The target is the bacteriophage Gp15 protein.

Target sequence: MILYKSLPTEIRYKNRKYKIKPYFNNVLFCLEVFNNNAYTDEEKIYLCYKALVKKQLTQHNYTEVVAILSKVFDVLFEDKNKRKENKKSFDFTQDAKYIYAGFMQCYGINLFEYKNKLHWWEFNALFQGLSRDTRIMQIIDIRTRPIPRRDKTNGEYINNLLKQKAEYKLELSQEEQEKEIQQSLGDLFSALSNMAEKE

Starting binder: MSDPISENLFLERFGMPLKISKARVRQLNSATEEELEALLEEAMAYIAKVPNTEENRPARREAFGWLVAVIDKLDEKSEKQ

The two are predicted to dock like this:
């Protein structure tokens, strides 16, 4: 993110520009689709392509769709190393109301009125900037706070922390048994990158 | 260039049906954004509930084509705002 430059709204593939839809609601849609195992991989890829890339006058084959989507993901998700190290501390579906309330509390932003207006980079920057007073940031803190070594003085603190962690535990889908959401996006990036390199 | 047959097969699997009924076209053209979002959710729920089997492939393909038409119409409306 460079403050004197426009946010990215296009990608290039084979010397052609493709206008994209880089808004938070379209990205969240892709995340939900990709984590739903009722869809085939091809269905997931095509739905994400339709969500993130503006309608084209010509039809593209599957290989082209994968390559274009890979370029879009490269632009939208710049920090590829983040996916290898991050343990999930929030979920856009489970925590949706807390995230919505946090944006309203801190910025006066009604996220439903900002669909197709708030760029994914803006959404992420604002989400990371949420105040510690917001319920979502309190929940994230509870989930991530380490449990200290038990001693003679901290038994009640530890017991209360464990109770809070149990209350706000992420309710992971069947996906927990197979992959986390971050791992799923990493797998998609790897598959897209491998297919693009073979071309 | 892609083989025309391959392009048609890809489109038939993931793209548009060869035809959308006149009633469905009227529905898309008259729908509000909220109505289109409801149609989107309904189509996605249908696809998710119908097992991906050879028997169900035509129904899933048609539903997916409908889903894409709804997405395209939502994009059209968002560009006017």
């Amino acid at each position: 993110m460079i403050l004197y430059k426009s946010l990215p709204t296009e990608i290039r593939y084979k010397n052609r520009k493709y206008k994209i839809k880089p808004y938070f609601n379209n990205v969240l849609f892709c995340l939900e689709v990709f984590n739903n195992n009722a869809y085939t991989d091809e269905e997931k890829i095509y739905l994400c392509y339709k969500a993130l890339v503006k309608k084209q006058l010509t039809q593209h084959n599957y290989t082209e769709v994968v390559a274009i989507l890979s370029k879009v993901f490269d632009v939208l998700f710049e920090d590829k190393n983040k996916r290898k190290e991050n343990k999930k501390s929030f979920d856009f579906t489970q925590d949706a109301k807390y995230i919505y309330a946090g944006f309203m509390q801190c910025y006066g932003i009604n996220l439903f009125e900002y669909k197709n207006k708030l760029h994914w980079w803006e959404f992420n920057a604002l989400f990371q900037g949420l105040s510690r007073d917001t319920r979502i940031m309190q929940i994230i803190d509870i989930r991530t706070r380490p449990i200290p070594r038990r001693d003679k003085t901290n038994g009640e603190y530890i017991n209360n922390l464990l109770k809070q962690k149990a209350e706000y535990k992420l309710e992971l889908s069947q996906e927990e048994q197979e992959k986390e959401i971050q791992q799923s996006l990493g797998d998609l990036f790897s598959a897209l990158s491998n297919m693009a390199e073979k071309e | 260039m892609s083989d025309p047959i391959s392009e048609n097969l890809f489109l038939e699997r993931f793209g548009m049906p060869l035809k959308i009924s006149k009633a469905r076209v009227r529905q898309l053209n008259s729908a509000t954004e909220e109505e289109l979002e409801a149609l989107l959710e309904e189509a996605m729920a249908y696809i998710a509930k119908v097992p991906n089997t050879e028997e169900n492939r035509p129904a899933r393909r048609e539903a997916f084509g409908w889903l894409v038409a709804v997405i395209d119409k939502l994009d059209e409306k968002s560009e006017k705002q």

All structures and binding effects described here are computed predictions, not measurements.

## Mutant 1

The binder mutations are Gly15 to Ile, Ala48 to Met and Val68 to Trp. Loop residue Gly15 has no stable contact, Ala48 (helix 3) grazes target Asn36 and Ala38, and Val68 (helix 4) rests against target Tyr46 and Lys50. The calculation disfavors the mutant. Met48 meets target Ala38 and Trp68 adds target Leu57, but binder Phe64 loses target Tyr46, suggesting crowding.

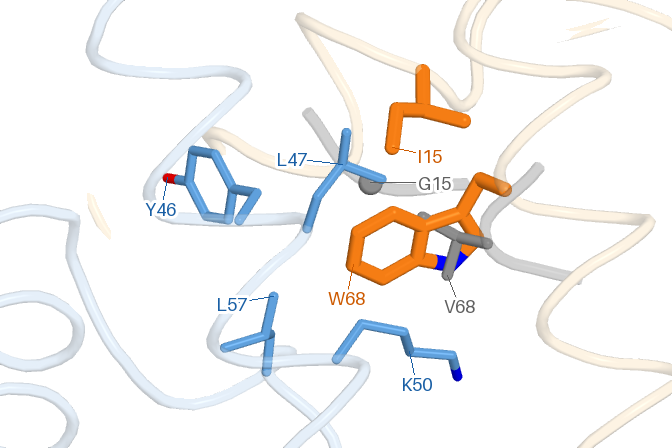
Val68 to Trp and Gly15 to Ile with target Tyr46, Lys50 and Leu57 (old side chains gray, new orange, target blue). Each close-up shows one of several predicted models, with close polar atoms joined by dashes; the text goes by what most predictions agree on, which may be fewer bonds.

## Mutant 2

Glu33 to Asp (helix 3) and Ser78 to Val (helix 4) alter residues that brush target Lys115 and Asn116, respectively. Predicted binding is essentially unchanged. Asp33 lacks a stable contact and Val78 settles against Asn116, apparently a minor exchange.

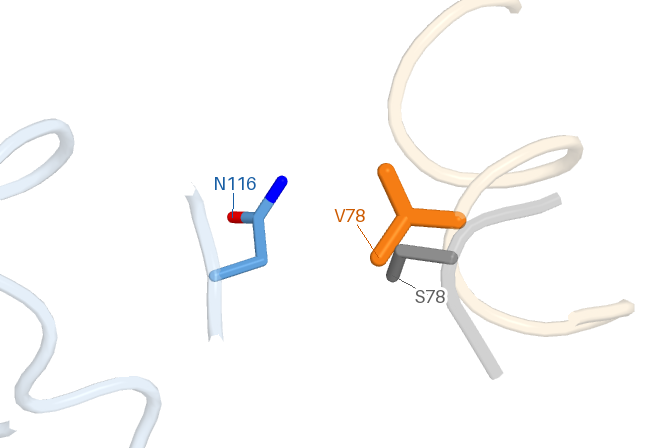
Ser78 to Val with target Asn116.

## Mutant 3

Phe10 to Leu replaces a helix 1 ring nestled among target Tyr46, Asn61, Tyr62 and Val65, while Asp75 to Glu lengthens a helix 4 acid paired with target Lys21. By the model, binding is less likely. The binder shifts and the salt bridge survives, but Leu10 retains only Tyr46, probably underfilling the site.

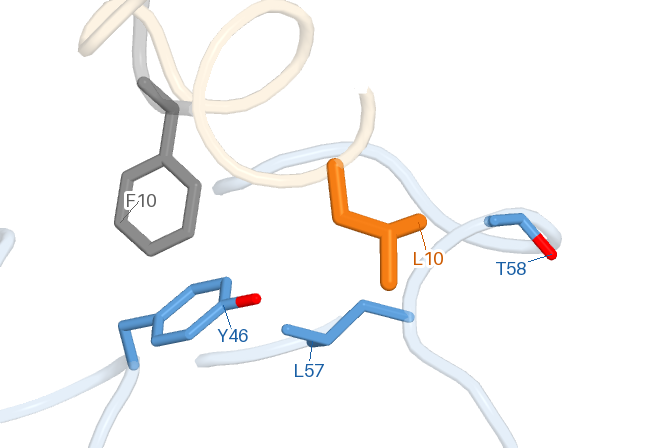
Phe10 to Leu with target Tyr46, Leu57 and Thr58, the old binder overlaid on the new pose.

## Mutant 4

Phe10 to Lys replaces the same ring, and Arg60 to Lys (helix 4) changes the salt-bridge partner of target Glu43. The calculation strongly disfavors the pair. The binder moves, with Lys10 only skimming target Tyr62 and Lys60 target Ala38. Losing both aromatic packing and a charge pair is the likely cause.

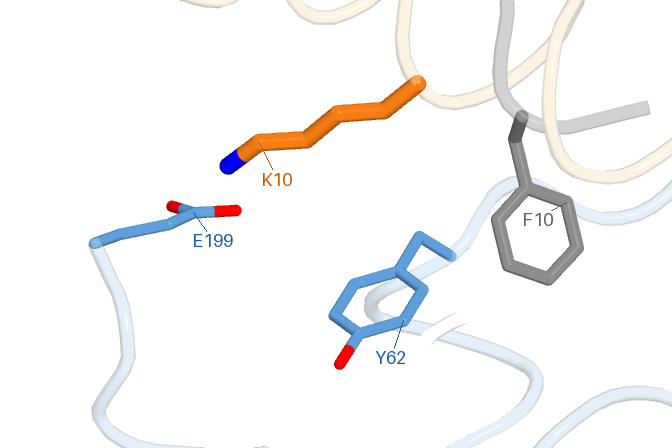
Phe10 to Lys with target Tyr62 and Glu199, the old binder overlaid on the new pose.

## Mutant 5

Asp75 to Tyr removes the acid paired with target Lys21, and Ser78 to Ala trims a residue grazing target Asn116. The model sees little difference, so the starting binder remains the current lead. Both new residues make only faint contacts, suggesting that this salt bridge is dispensable.

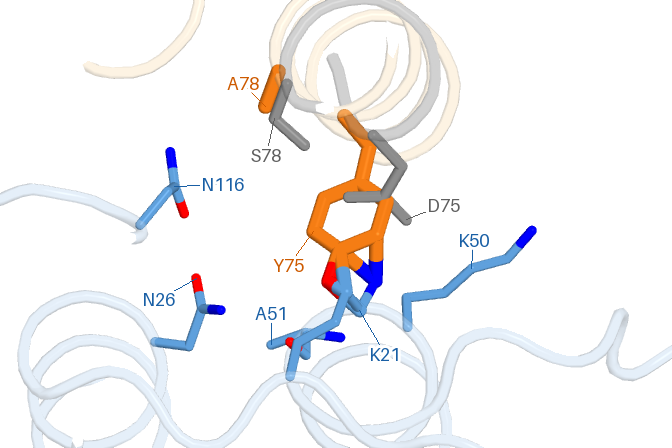
Asp75 to Tyr and Ser78 to Ala with target Lys21, Lys50 and Asn116.

## Mutant 6

Met16 to Leu changes a loop residue without stable contacts, and Val68 to Ala shrinks the side chain facing target Tyr46 and Lys50. The calculation favors this mutant, which becomes the current lead. Leu16 stays unengaged and Ala68 keeps Tyr46, while binder Leu11 gains target Thr58 and binder Asp75 pairs with Lys50. A smaller residue 68 may let helix 4 seat better, though neither mutation is tested alone.

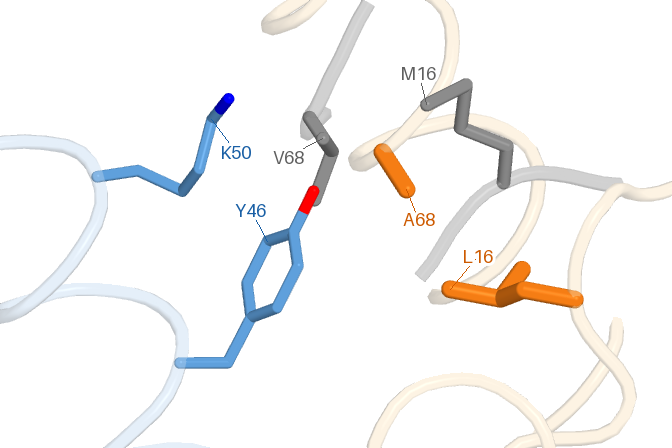
Val68 to Ala and Met16 to Leu with target Tyr46 and Lys50.

## Mutant 7

This mutant combines Phe14 to Leu, Ala48 to Glu and Asn52 to Asp. Phe14 (helix 1) lies against target Glu42, Glu43 and Tyr46, Ala48 now touches target Tyr39, and loop residue Asn52 brushes target Thr40. Binding is more likely by the model, and all three are kept. Leu14 preserves the ring's contacts, Glu48 hydrogen-bonds to target Asn36 and Tyr39, and Asp52 sits against Thr40. The added polar bonds plausibly contribute.

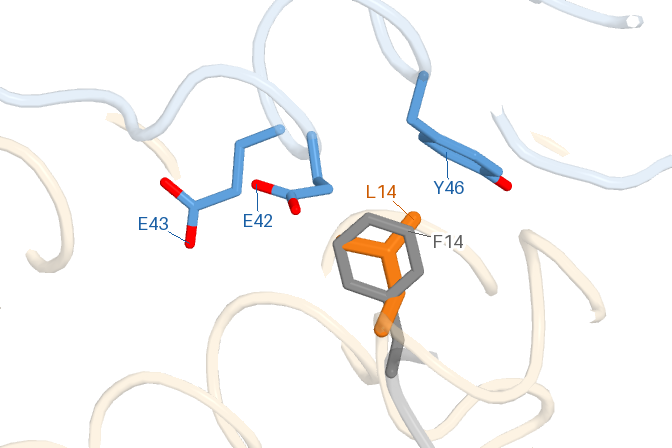
Phe14 to Leu with target Glu42, Glu43 and Tyr46.

## Mutant 8

The mutations are Phe10 to Ala, Arg13 to Pro and Val70 to Ile. Phe10 fills a site that now includes target Ile45 and Leu57, Arg13 (helix 1) forms salt bridges with target Glu42 and Glu199, and Val70 (helix 4) has no stable contact. The calculation prefers the current lead. In a shifted pose, Ala10 merely grazes target His60, Pro13 meets target Tyr46 and Ile70 stays unengaged. Lost packing and charge pairs probably matter, and proline may distort the helix.

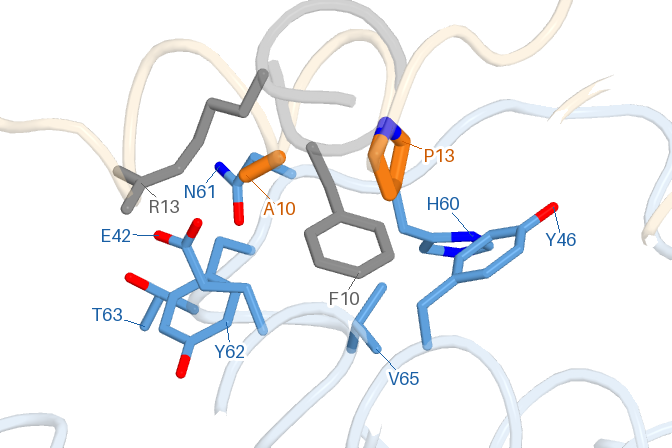
Phe10 to Ala and Arg13 to Pro with target Glu42, Tyr46, His60 and Tyr62.

## Mutant 9

Arg13 to Lys alters the partner of target Glu42, Glu199 and Tyr62, and Glu48 to Asn that of target Asn36, Ala38 and Tyr39. The model rates this mutant less likely to bind. Lys13 touches Glu42 without a salt bridge, and Asn48 keeps only the Asn36 hydrogen bond. Both replacements may lack the necessary reach.

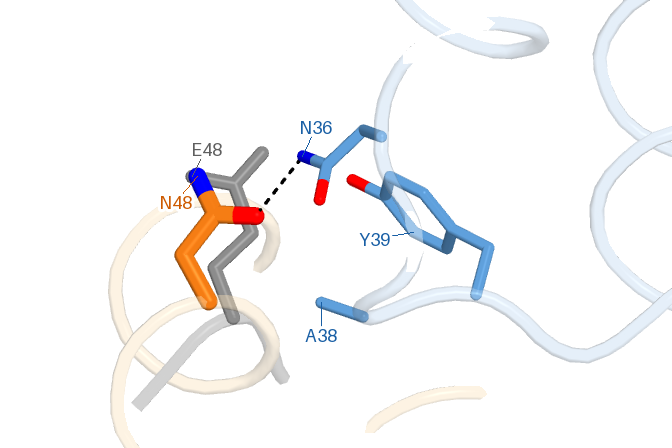
Glu48 to Asn with target Asn36, Ala38 and Tyr39.

## Mutant 10

Asp75 to Glu extends the acid bridging target Lys21 and Lys50, and Ser78 to Ala changes a currently unengaged residue. The calculation is indifferent, and neither is kept. Glu75 holds both bridges and hydrogen-bonds to target Gln56, while Ala78 remains free. Either acid seems to serve.

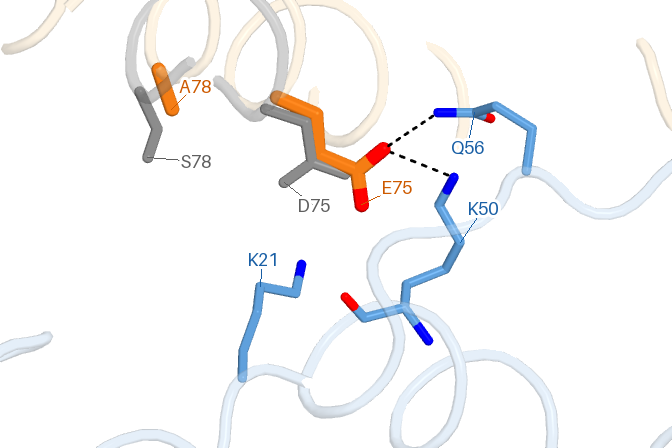
Asp75 to Glu and Ser78 to Ala with target Lys21, Lys50 and Gln56.

## Mutant 11

Arg13 to Ser, Leu67 to Ala and Asp75 to Gln come together. Arg13 and Asp75 hold the salt bridges just described, and Leu67 (helix 4) skims target Leu47. Modelled binding becomes far less likely. The binder shifts, Ser13 and Ala67 lack stable contacts, and Gln75 hydrogen-bonds to target Lys21. Because mutant 5 tolerates an uncharged residue 75, losing Arg13 is the stronger suspect.

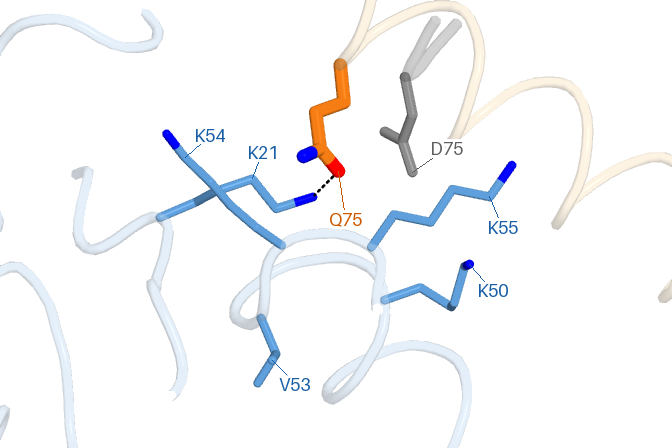
Asp75 to Gln with target Lys21, Lys50 and Lys54.

## Mutant 12

Phe64 to Ile replaces a helix 4 ring contacting target Glu43, Tyr46 and Leu47, alongside Ser78 to Ala at an unengaged position. Favored by the calculation, the mutant becomes the current lead. Ile64 trades Leu47 for target Tyr39, Ala78 meets target Asn116, and binder Glu33 and Glu37 pair with target Lys115. Isoleucine may fit better, although its effect is not isolated.

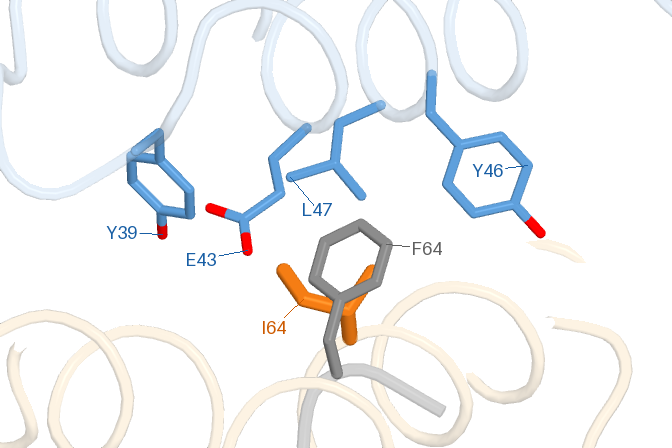
Phe64 to Ile with target Tyr39, Glu43, Tyr46 and Leu47.

## Mutant 13

This mutant carries Glu33 to Gln, Ile64 to Val and Ile71 to Gln. Glu33 pairs with target Lys115, Ile64 touches target Tyr39, Glu43 and Tyr46, and Ile71 (helix 4) lies against target Phe29 and Lys50. The calculation disfavors the combination. The salt bridge disappears, Val64 misses Tyr39 and Gln71 hardly reaches Phe29, so the losses may add up.

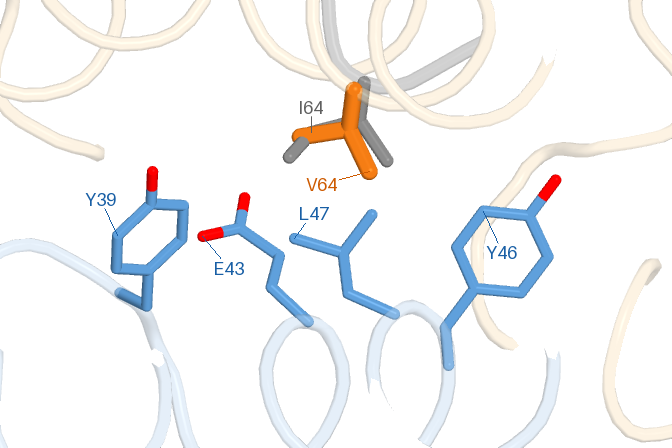
Ile64 to Val with target Tyr39, Glu43, Tyr46 and Leu47.

## Mutant 14

The mutations are Ile47 to Tyr, Glu48 to Ile and Asp72 to Leu. Ile47 (helix 3) rests on target Tyr39, Glu48 hydrogen-bonds to target Asn36, and Asp72 (helix 4) engages target Lys50 and Gln56. By the model, this mutant is much less likely to bind. It cannot be placed reliably on the target, so contacts offer no explanation.

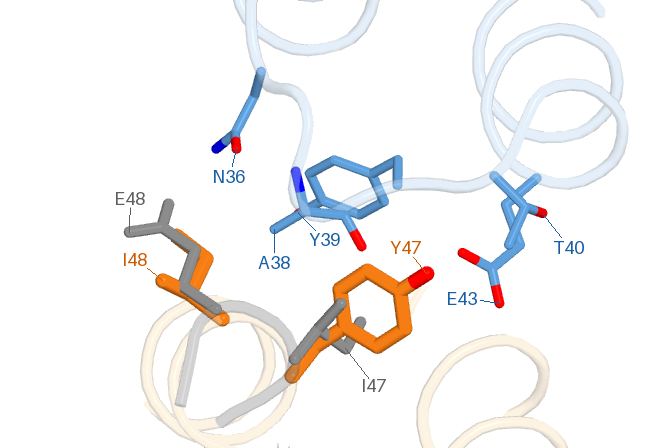
Ile47 to Tyr and Glu48 to Ile, overlaid on the earlier pose, with target Asn36, Ala38 and Tyr39.

## Mutant 15

Ala68 to Glu and Ala78 to His enlarge two residues, the first touching target Tyr46 and Lys50, the second target Asn116. The pair is heavily disfavored by the calculation. Glu68 hydrogen-bonds to Tyr46 and His78 to Asn116, so the contacts do not readily explain the drop. Confining a larger, charged residue at position 68 may be costly.

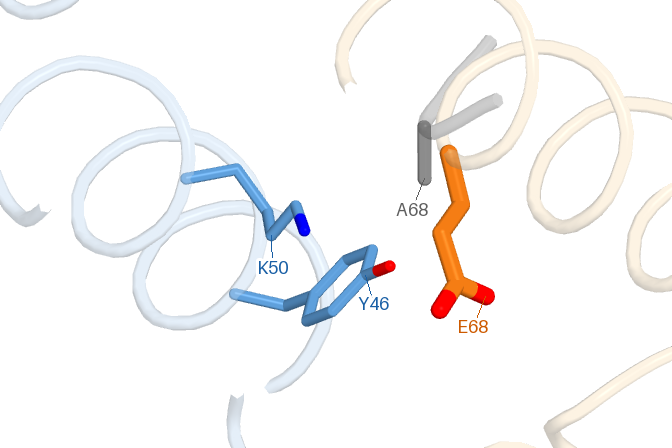
Ala68 to Glu with target Tyr46 and Lys50.

## Final design and target preferences

Mutant 12 is the best overall and, by the model, far more likely to bind than the starting binder. It carries Phe14 to Leu, Met16 to Leu, Ala48 to Glu, Asn52 to Asp, Phe64 to Ile, Val68 to Ala and Ser78 to Ala.

Final binder: MSDPISENLFLERLGLPLKISKARVRQLNSATEEELEALLEEAMAYIEKVPDTEENRPARREAIGWLAAVIDKLDEKAEKQ

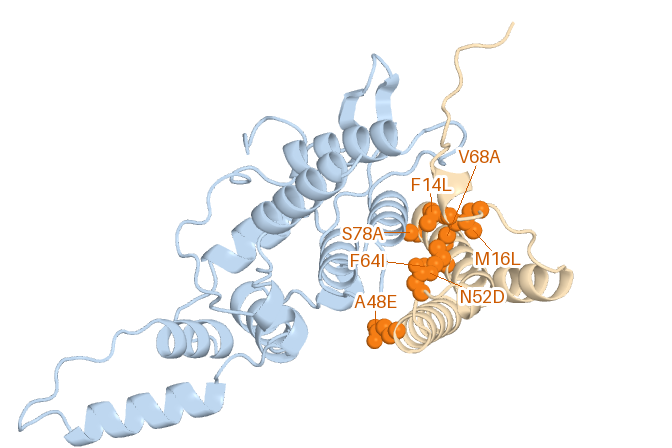
The final complex, with the target pale blue, the binder pale orange and mutated side chains as orange spheres.

Because mutations come in groups, individual preferences are inferred. The predictions favor a nonpolar binder surface around target Tyr46: an aromatic ring at position 10, leucine at 14, isoleucine at 64 and a small residue at 68, with Ile71 covering target Phe29. Around this core, they favor arginine at 13 for target Glu42 and Glu199, arginine at 60 for target Glu43, and glutamate at 48 for target Asn36. Binder positions 75 and 78 appear more tolerant. The predictions disfavor removing the Phe10 ring, shortening the polar side chains at 13, 48 and 60, and placing bulk or charge at 68.